Biochemist: The target is peptidase S1 from Alphaproteobacteria.

Target sequence: MALVAGPAGAQNINNDPIYATVNLSAGFDNDPYTVDLSSGGSNAASELGSPCSGYIATSPDVRLVYDAGSLPLIISVNSKADTTLVVNAPDGRWYCDDDGGNGNNPSVRFNSPRSGRYEVWVGTYGSGEMHSATLNISELYSQ

Starting minibinder: QSALARYLGEVDEETRELLEKIADPGVTLATAREAMAKAKELMPEFFGFLEFNGDEENDRKAFEALRLMAAKMLRHLEAQ

The two are predicted to dock like this:
């Protein structure tokens, strides 16, 4: 499908995630589910289109396999650094920070998520430098 | 204490009672309008995006979300 197909994105979606494959079903109890990781990489996320920003790795940082119900799905990042967030959702579309997080913490919210594979990148704003960050997956709130 | 329980903090009695009523399996879509409005007033961060708009499918999904969110919150608050 052409939507896997940003120049880096088509290959990125097929690569194993760097940090984790996470399997969750709607109602999961360990909320937020967290993954500690490093942000950054060499690929400009702006090439995916507005409002995507920052620099991300070639491979996704985290693959979420989610069996959705009626709850929202919220993916967010907490870091001392200025990070960005990029998600390729089961519909093949790219979603980037929607300003729903606290302060400079990026967040992407799906009010009616579809079941399937979410490929997640945590980028660094302004450069490809790697910084410590925590990815959060929640059905209730953003970080 | 879970991260969610820590984020919720201490929930006052009115809010806890509301969550308990919402999570009660006896609550129906027909009786849920006042509970939805109160939930959005007391906890807008969590429930503010929900709307009953008269469309049957929308309202059923919003009601299910209201109930499941309340139940999850209660499980974490009570697990302390």
């Amino acid at each position: 499908m052409a939507l896997v197909a940003g120049p880096a994105g088509a290959q990125n979606i097929n690569n194993d995630p760097i940090y984790a494959t996470v399997n969750l079903s709607a109602g999961f109890d360990n909320d937020p589910y967290t993954v500690d990781l490093s942000s950054g990489g060499s690929n400009a996320a702006s090439e995916l289109g507005s409002p995507c920003s920052g620099y991300i790795a070639t491979s996704p940082d985290v693959r979420l396999v989610y069996d959705a119900g009626s709850l929202p799905l919220i993916i967010s990042v907490n870091s001392k650094a200025d990070t960005t967030l990029v998600v390729n959702a089961p519909d093949g579309r790219w979603y980037c920070d929607d300003d729903g997080g606290n302060g400079n913490n990026p967040s992407v919210r799906f009010n009616s998520p579809r079941s399937g594979r979410y490929e997640v990148w945590v980028g660094t704003y302004g450069s490809g430098e790697m910084h410590s960050a925590t990815l959060n997956i929640s059905e209730l709130y953003s970080q | 204490q879970s991260a969610l329980a820590r984020y919720l903090g201490e929930v006052d009695e009115e809010t806890r009672e509301l969550l308990e009523k919402i999570a009660d399996p006896g609550v129906t879509l027909a009786t849920a309008r006042e509970a939805m409005a109160k939930a959005k007033e007391l906890m807008p961060e969590f429930f503010g995006f929900l709307e009953f708009n008269g469309d049957e499918e929308n309202d059923r999904k919003a009601f299910e979300a209201l109930r499941l969110m309340a139940a999850k919150m209660l499980r974490h608050l009570e697990a302390q």

Structural biologist: All the structures and binding outcomes we discuss are computed predictions, not measurements.

Biochemist: What happens with the binder mutations p.Phe49Tyr and p.Glu64Tyr?

Structural biologist: Phe49, in a loop, rests against target Pro72, Arg109 and Asn111, while Glu64 in helix 5 hydrogen-bonds to target Ser70. This candidate is expected to be a much weaker binder than the starting design, our template. No reliable pose emerges, and neither tyrosine can be blamed individually.

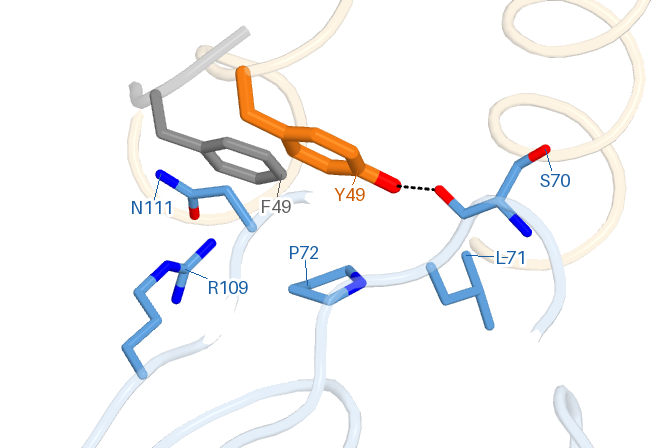
Binder p.Phe49Tyr, with the old side chain gray and the new one orange, near target Pro72, Arg109 and Asn111 in blue. Dashes in these pictures mark polar contacts in a single prediction; the text counts only contacts that most of the models share.

Biochemist: And p.Tyr7Asn with p.Met69Leu?

Structural biologist: Tyr7 in helix 1 touches target Tyr141, and Met69 in helix 5 meets target Leu71 and Leu140. The pair is predicted to weaken binding. The binder's placement becomes uncertain, perhaps because shorter side chains reach those residues poorly.

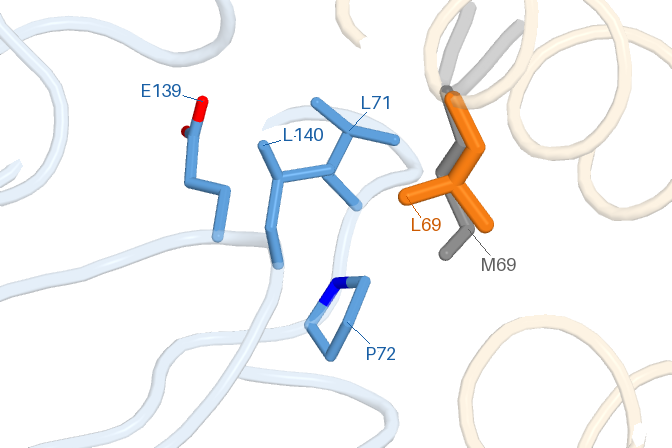
Binder p.Met69Leu near target Leu71 and Leu140.

Biochemist: What about p.Glu64Val, p.Leu68Phe and p.Lys72Arg, all in helix 5?

Structural biologist: Glu64 contacts target Ser70, and Leu68 target Leu71. Lys72 forms salt bridges with target Asp31 and Glu139, hydrogen-bonds to the target's Phe28 backbone, and lies against its Gly27 and Leu140. The modelled interface deteriorates sharply, leaving no dependable pose. Disturbing the lysine's network is one possible cause.

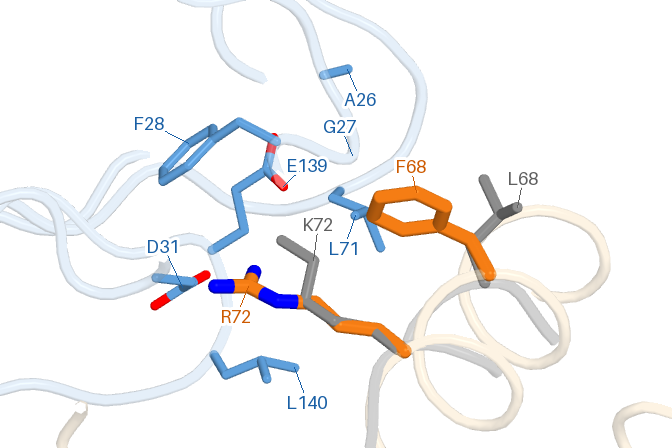
Binder p.Lys72Arg and p.Leu68Phe, overlaid on the template's pose, with target Asp31, Leu71 and Glu139.

Biochemist: How do p.Leu4Val, p.Tyr7Phe and p.Phe49Asp fare?

Structural biologist: Leu4 in helix 1 touches target Leu140 and Tyr141, Tyr7 shares that tyrosine, and Phe49 covers the patch around target Pro72. The combination is computed to be unfavorable. Its contacts cannot be assigned with confidence, though lost hydrophobic surface may contribute.

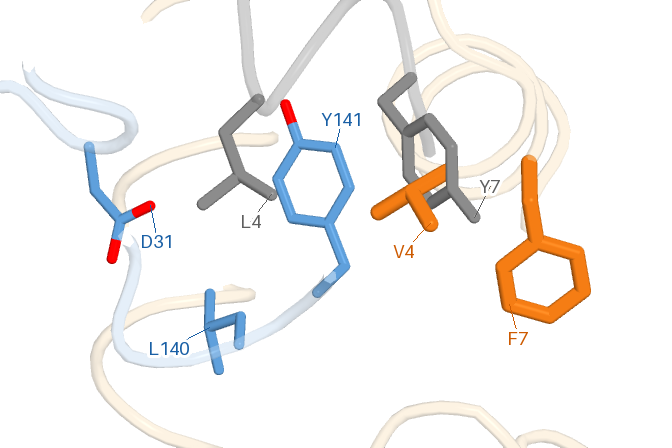
Binder p.Leu4Val and p.Tyr7Phe, overlaid on the template's pose, with target Leu140 and Tyr141.

Biochemist: Suppose p.Tyr7Phe comes with p.Lys72Arg?

Structural biologist: Tyr7 leans on target Tyr141, and Lys72 bridges target Asp31 and Glu139. A much weaker binder is expected, with no trustworthy pose. Arginine keeps the charge but might fit that site poorly; the tyrosine's missing hydroxyl could also matter.

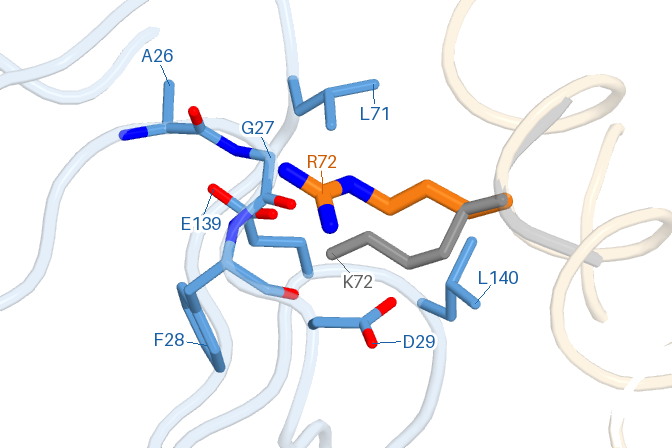
Binder p.Lys72Arg, overlaid on the template's pose, with target Phe28, Glu139 and Leu140.

Biochemist: What of p.Phe46Ile, p.Phe49Glu and p.Leu68Met?

Structural biologist: Phe46 in helix 4 sits against target Leu140 and Tyr141, Phe49 against the target's Pro72 patch, and Leu68 against target Leu71. Predicted binding is essentially unchanged, so the template stays. Ile46 and Met68 keep those partners, while Glu49 retains only target Arg109. Binder Met69 gains target Pro72, and target Gly27 trades its contact with binder Lys72 for a backbone hydrogen bond to binder Arg75. Gains may offset losses.

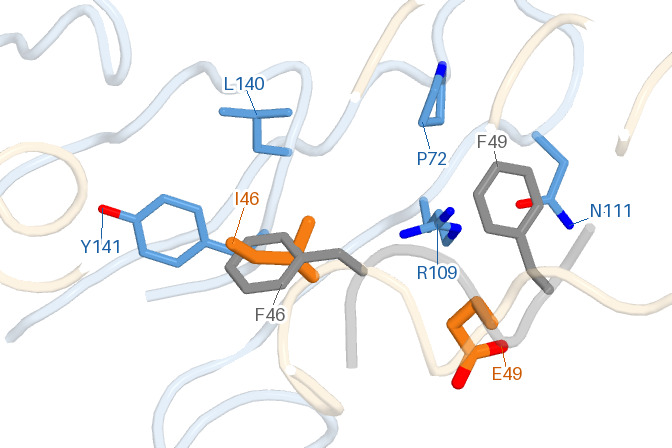
Binder p.Phe49Glu and p.Phe46Ile with target Arg109, Leu140 and Tyr141.

Biochemist: And p.Phe49Asp alone?

Structural biologist: The original ring spans target Pro72, Arg109 and Asn111. Replacing it is predicted to weaken binding, and the pose becomes uncertain. A short carboxylate probably cannot substitute for that broad surface, even with an arginine nearby.

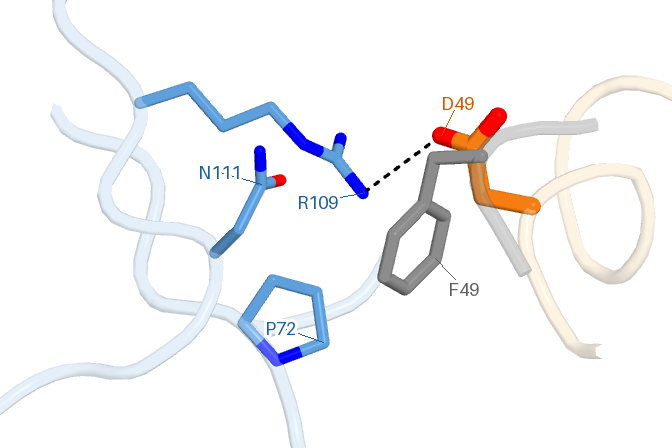
Binder p.Phe49Asp with target Pro72, Arg109 and Asn111.

Biochemist: What does p.Tyr7Arg do?

Structural biologist: Tyr7 contacts target Tyr141. The modelled interface improves, and this candidate becomes the template. Arg7 keeps the contact, and binder Ala3 and Glu45 now touch that ring too. Binder His76 moves its hydrogen bond from the backbone of target Asp29 to that of Asp31. Arginine's flat, charged end suits aromatic rings, and fuller enclosure of Tyr141 may explain the gain.

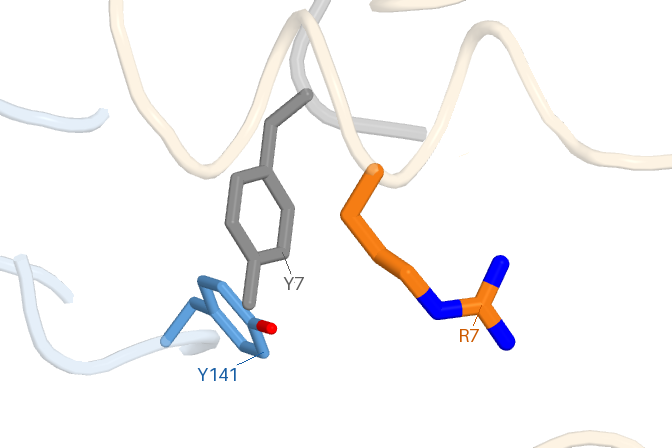
Binder p.Tyr7Arg beside target Tyr141.

Biochemist: How about p.Glu45Asn, p.Leu68Pro and p.Lys72Gln?

Structural biologist: Glu45 in helix 4 touches target Tyr141, Leu68 meets target Leu71, and Lys72 pairs with target Asp31 and Glu139. These mutations are computed to be highly unfavorable, and no credible pose remains. Proline may distort helix 5, and neutral glutamine cannot form salt bridges.

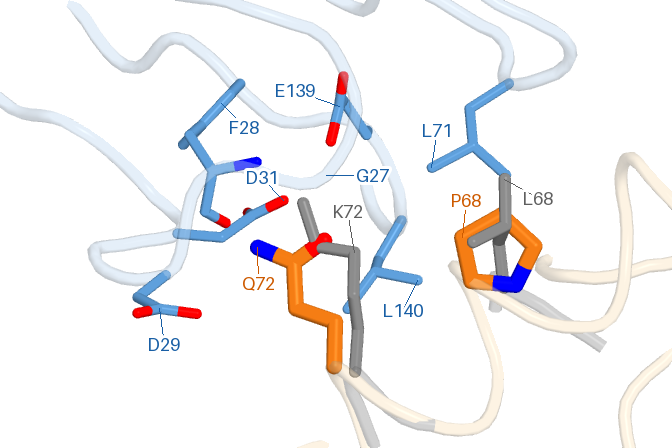
Binder p.Lys72Gln and p.Leu68Pro, overlaid on the template's pose, with target Asp31, Leu71 and Glu139.

Biochemist: And p.Arg7Ile?

Structural biologist: Arg7 lies against target Tyr141. The mutation is predicted to weaken binding greatly. Ile7 still touches the ring, but binder Glu45 no longer does. A short, branched side chain may enclose it less well, although the contacts hardly explain so large an effect.

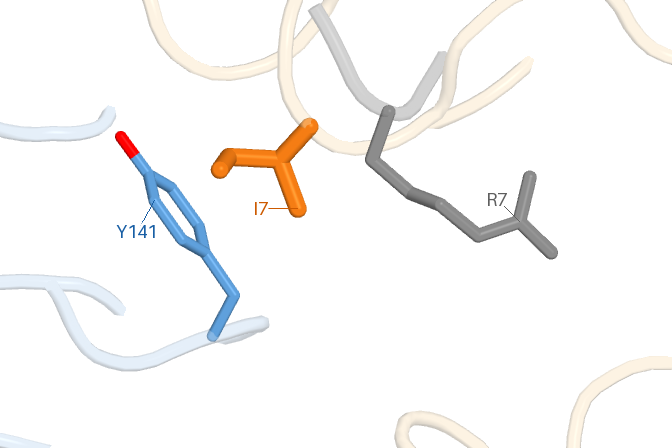
Binder p.Arg7Ile beside target Tyr141.

Biochemist: What about p.Phe49Glu by itself?

Structural biologist: In this template, Phe49 touches target Pro72 and Asn111. The candidate is expected to be a weaker binder. Glu49 only grazes target Arg109 and Asn111, while binder Met69 picks up target Pro72. As with aspartate, an acid seems a poor replacement for the ring.

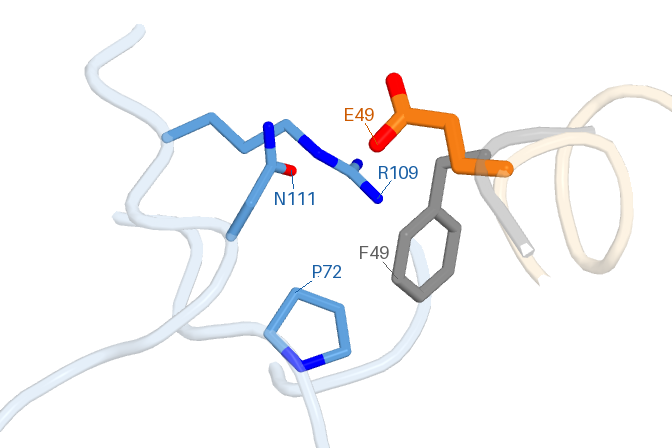
Binder p.Phe49Glu with target Pro72, Arg109 and Asn111.

Biochemist: How do p.Leu68Ala and p.His76Met fare?

Structural biologist: Leu68 contacts target Leu71, and His76, also in helix 5, hydrogen-bonds to the backbone of target Asp31. The modelled interface improves greatly, so both mutations enter the template. Ala68 still touches Leu71, Met76 brushes target Asp31 and Leu140, and binder Met69 gains target Pro72. Target Ser70 loses its hydrogen bond to binder Glu64 and its contact with binder Ala65. Less bulk might let the helix settle better, but neither mutation can be credited alone.

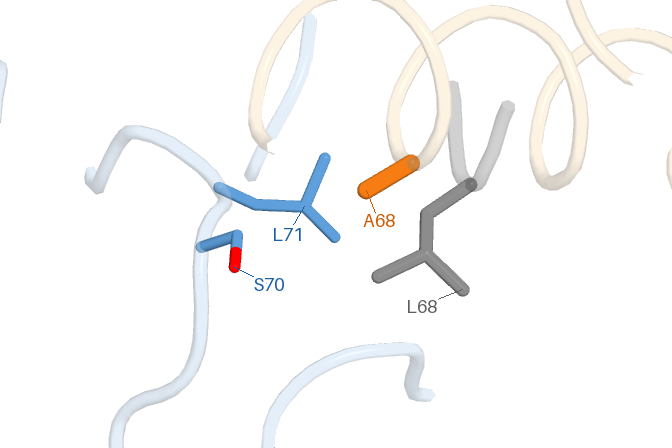
Binder p.Leu68Ala with target Ser70 and Leu71.

Biochemist: What follows from p.Phe46Met and p.Phe49Ile?

Structural biologist: Phe46 meets target Leu140 and Tyr141, while Phe49 covers target Pro72, Arg109 and Asn111. The pair is computed to be unfavorable. Met46 keeps both partners, but Ile49 loses Asn111. The rings probably offer broader packing surfaces.

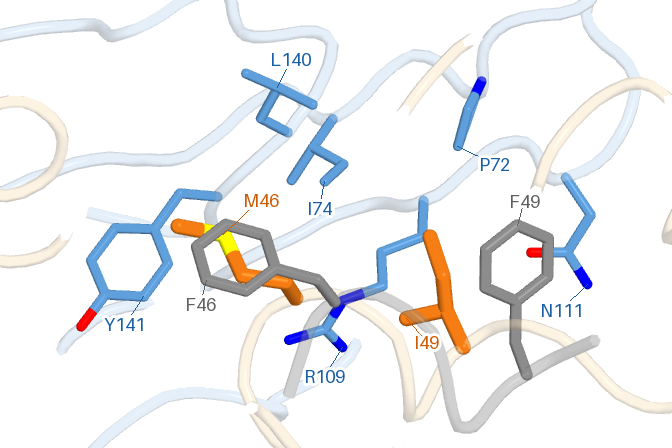
Binder p.Phe49Ile and p.Phe46Met with target Pro72, Asn111, Leu140 and Tyr141.

Biochemist: And p.Ser2Phe, p.Ala68Leu and p.Lys72Thr?

Structural biologist: Ser2, in a loop, touches target Pro32, Ala68 meets target Leu71, and Lys72 links target Asp31 and Glu139. The modelled interface deteriorates severely, and the binder cannot be placed reliably. Losing the lysine's salt bridges is a plausible cause.

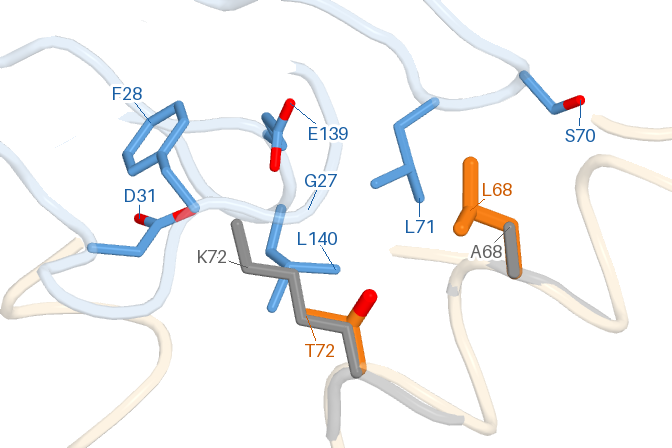
Binder p.Lys72Thr and p.Ala68Leu, overlaid on the template's pose, with target Asp31, Leu71 and Glu139.

Biochemist: What about p.Glu10Pro, p.Phe49Ile and p.Met69Leu?

Structural biologist: Glu10 in helix 1 has no consistent target contact, Phe49 covers the target's Pro72 patch, and Met69 reaches target Leu71, Pro72 and Leu140. A much weaker binder is expected. Ile49 keeps only target Asn111, and Leu69 only Leu71. Binder Met76 gains target Leu140, but binder Ser2 and Ala3 lose their hold on target Pro32, Tyr141 and Gln143. Proline may disturb helix 1, compounding the thinner packing.

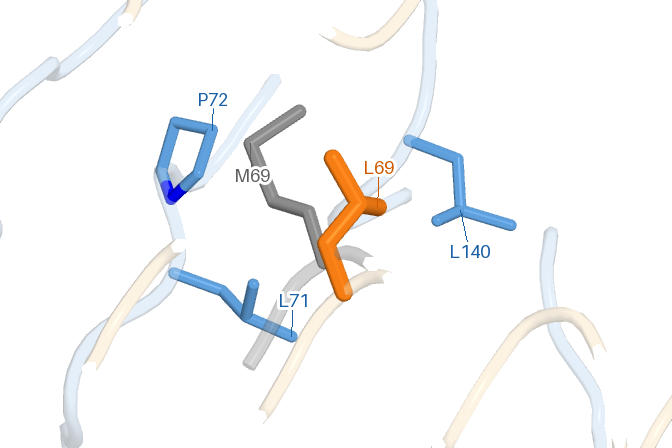
Binder p.Met69Leu with target Leu71, Pro72 and Leu140.

Biochemist: What does p.Glu64Lys do?

Structural biologist: Glu64 now only skims target Ser70. Predicted binding stays about the same, and the template is kept. Lys64 makes equally faint contact, suggesting that charge matters little here.

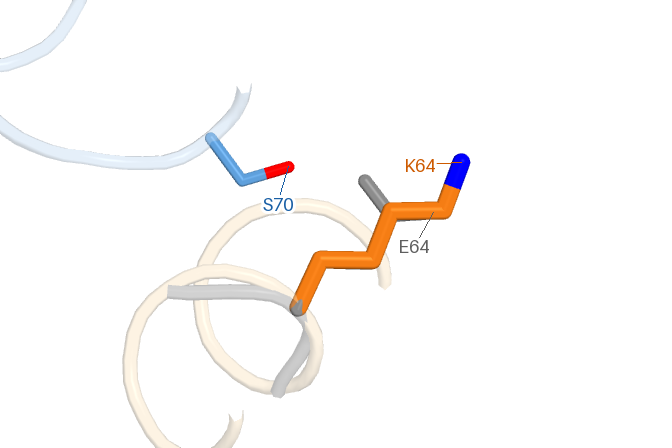
Binder p.Glu64Lys near target Ser70.

Biochemist: And p.Thr15Ser, p.Lys21Glu and p.Phe49Trp?

Structural biologist: Thr15 and Lys21 in helix 2 make no lasting target contact, while Phe49 rests on target Pro72, Arg109 and Asn111. The combination is predicted to strengthen binding, and all three mutations join the template. Trp49 keeps the same partners, while Ser15 and Glu21 stay off the interface. The larger ring may cover the patch better, though its contribution is not isolated.

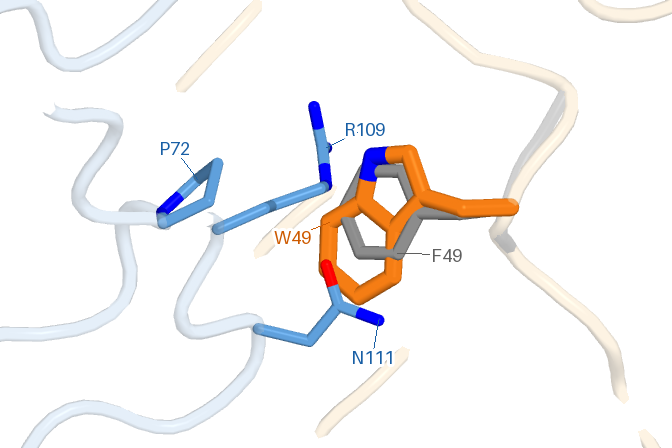
Binder p.Phe49Trp with target Pro72, Arg109 and Asn111.

Biochemist: How about p.Leu4Gly with p.Ala68Met?

Structural biologist: Leu4 now nestles among target Asp31, Pro32, Leu140 and Tyr141, and Ala68 touches target Leu71. The pair is computed to be strongly unfavorable. The pose shifts: Gly4 has no stable contact, and binder Ser2 and Ala3 lose contacts too. Met68 keeps Leu71, binder Glu64 and Ala65 regain target Ser70, and binder Met76 gains target Leu140. Those gains apparently cannot replace the leucine's anchoring of helix 1.

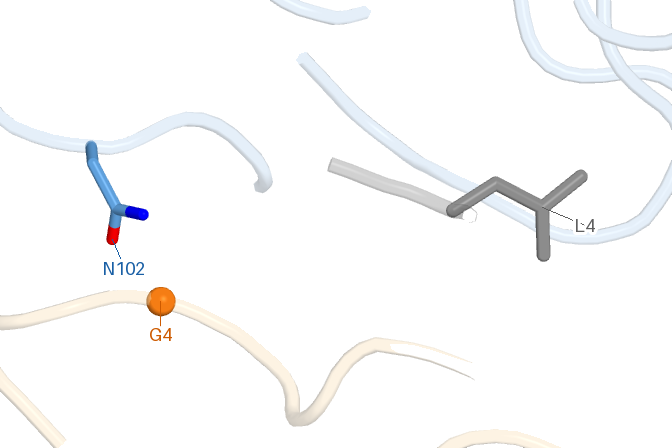
Binder p.Leu4Gly, with the template overlaid on the new pose, near target Asn102.

Biochemist: And p.Leu4Arg with p.Trp49Leu?

Structural biologist: Leu4 occupies that same site by target Leu140 and Tyr141, and Trp49 spans the target's Pro72 patch. The modelled interface deteriorates markedly. Arg4 finds no steady partner, and Leu49 retains only target Arg109. Binder Ser2 and Ala3 again lose contacts as binder Met76 gains Leu140. Both anchoring sites are probably compromised.

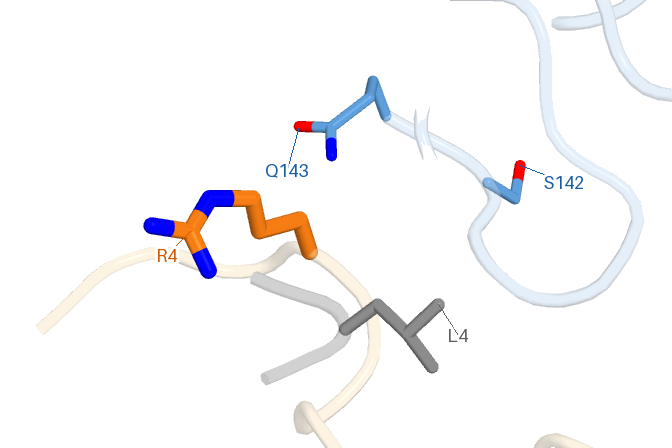
Binder p.Leu4Arg, with the template overlaid on the new pose, near target Ser142 and Gln143.

Biochemist: Which design is best overall?

Structural biologist: The template carrying p.Tyr7Arg, p.Thr15Ser, p.Lys21Glu, p.Phe49Trp, p.Leu68Ala and p.His76Met. It is expected to be a much stronger binder than the starting design, and its interface is modelled with confidence.

Its sequence: QSALARRLGEVDEESRELLEEIADPGVTLATAREAMAKAKELMPEFFGWLEFNGDEENDRKAFEALRAMAAKMLRMLEAQ

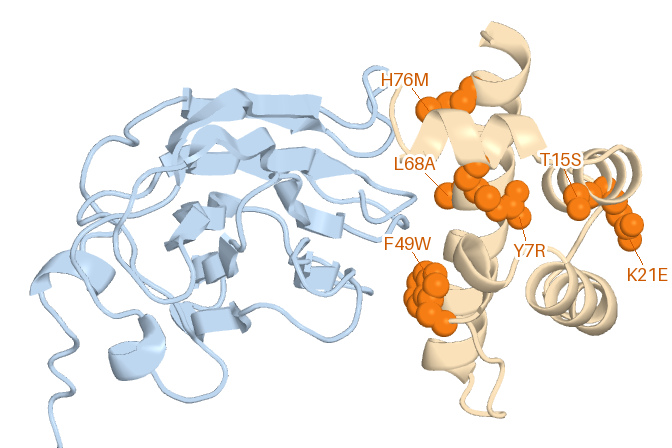
The whole final complex, with the target pale blue, the binder pale orange and side chains that differ from the start as orange spheres.

Biochemist: So what does this target want from a binder?

Structural biologist: The predictions favor hydrophobic packing around target Leu140 and Tyr141, supplied by binder Leu4, Phe46, Met69 and Met73. Beside that tyrosine, they prefer arginine at binder position 7 to tyrosine or isoleucine.

They also favor keeping binder Lys72 between target Asp31 and Glu139, with binder Arg75 pairing with target Asp29. Every candidate replacing that lysine, even with arginine, is predicted to bind much more weakly, although each carries other mutations.

Over target Pro72, Arg109 and Asn111, binder position 49 does best with tryptophan or phenylalanine; tyrosine fares poorly, but appears only alongside p.Glu64Tyr. A small Ala68 against target Leu71 is favored in combination with binder Met76. The predictions argue against acids at binder position 49 and, less certainly because the mutations come in groups, against replacing Leu4 or Met69 or putting proline in the interface helices.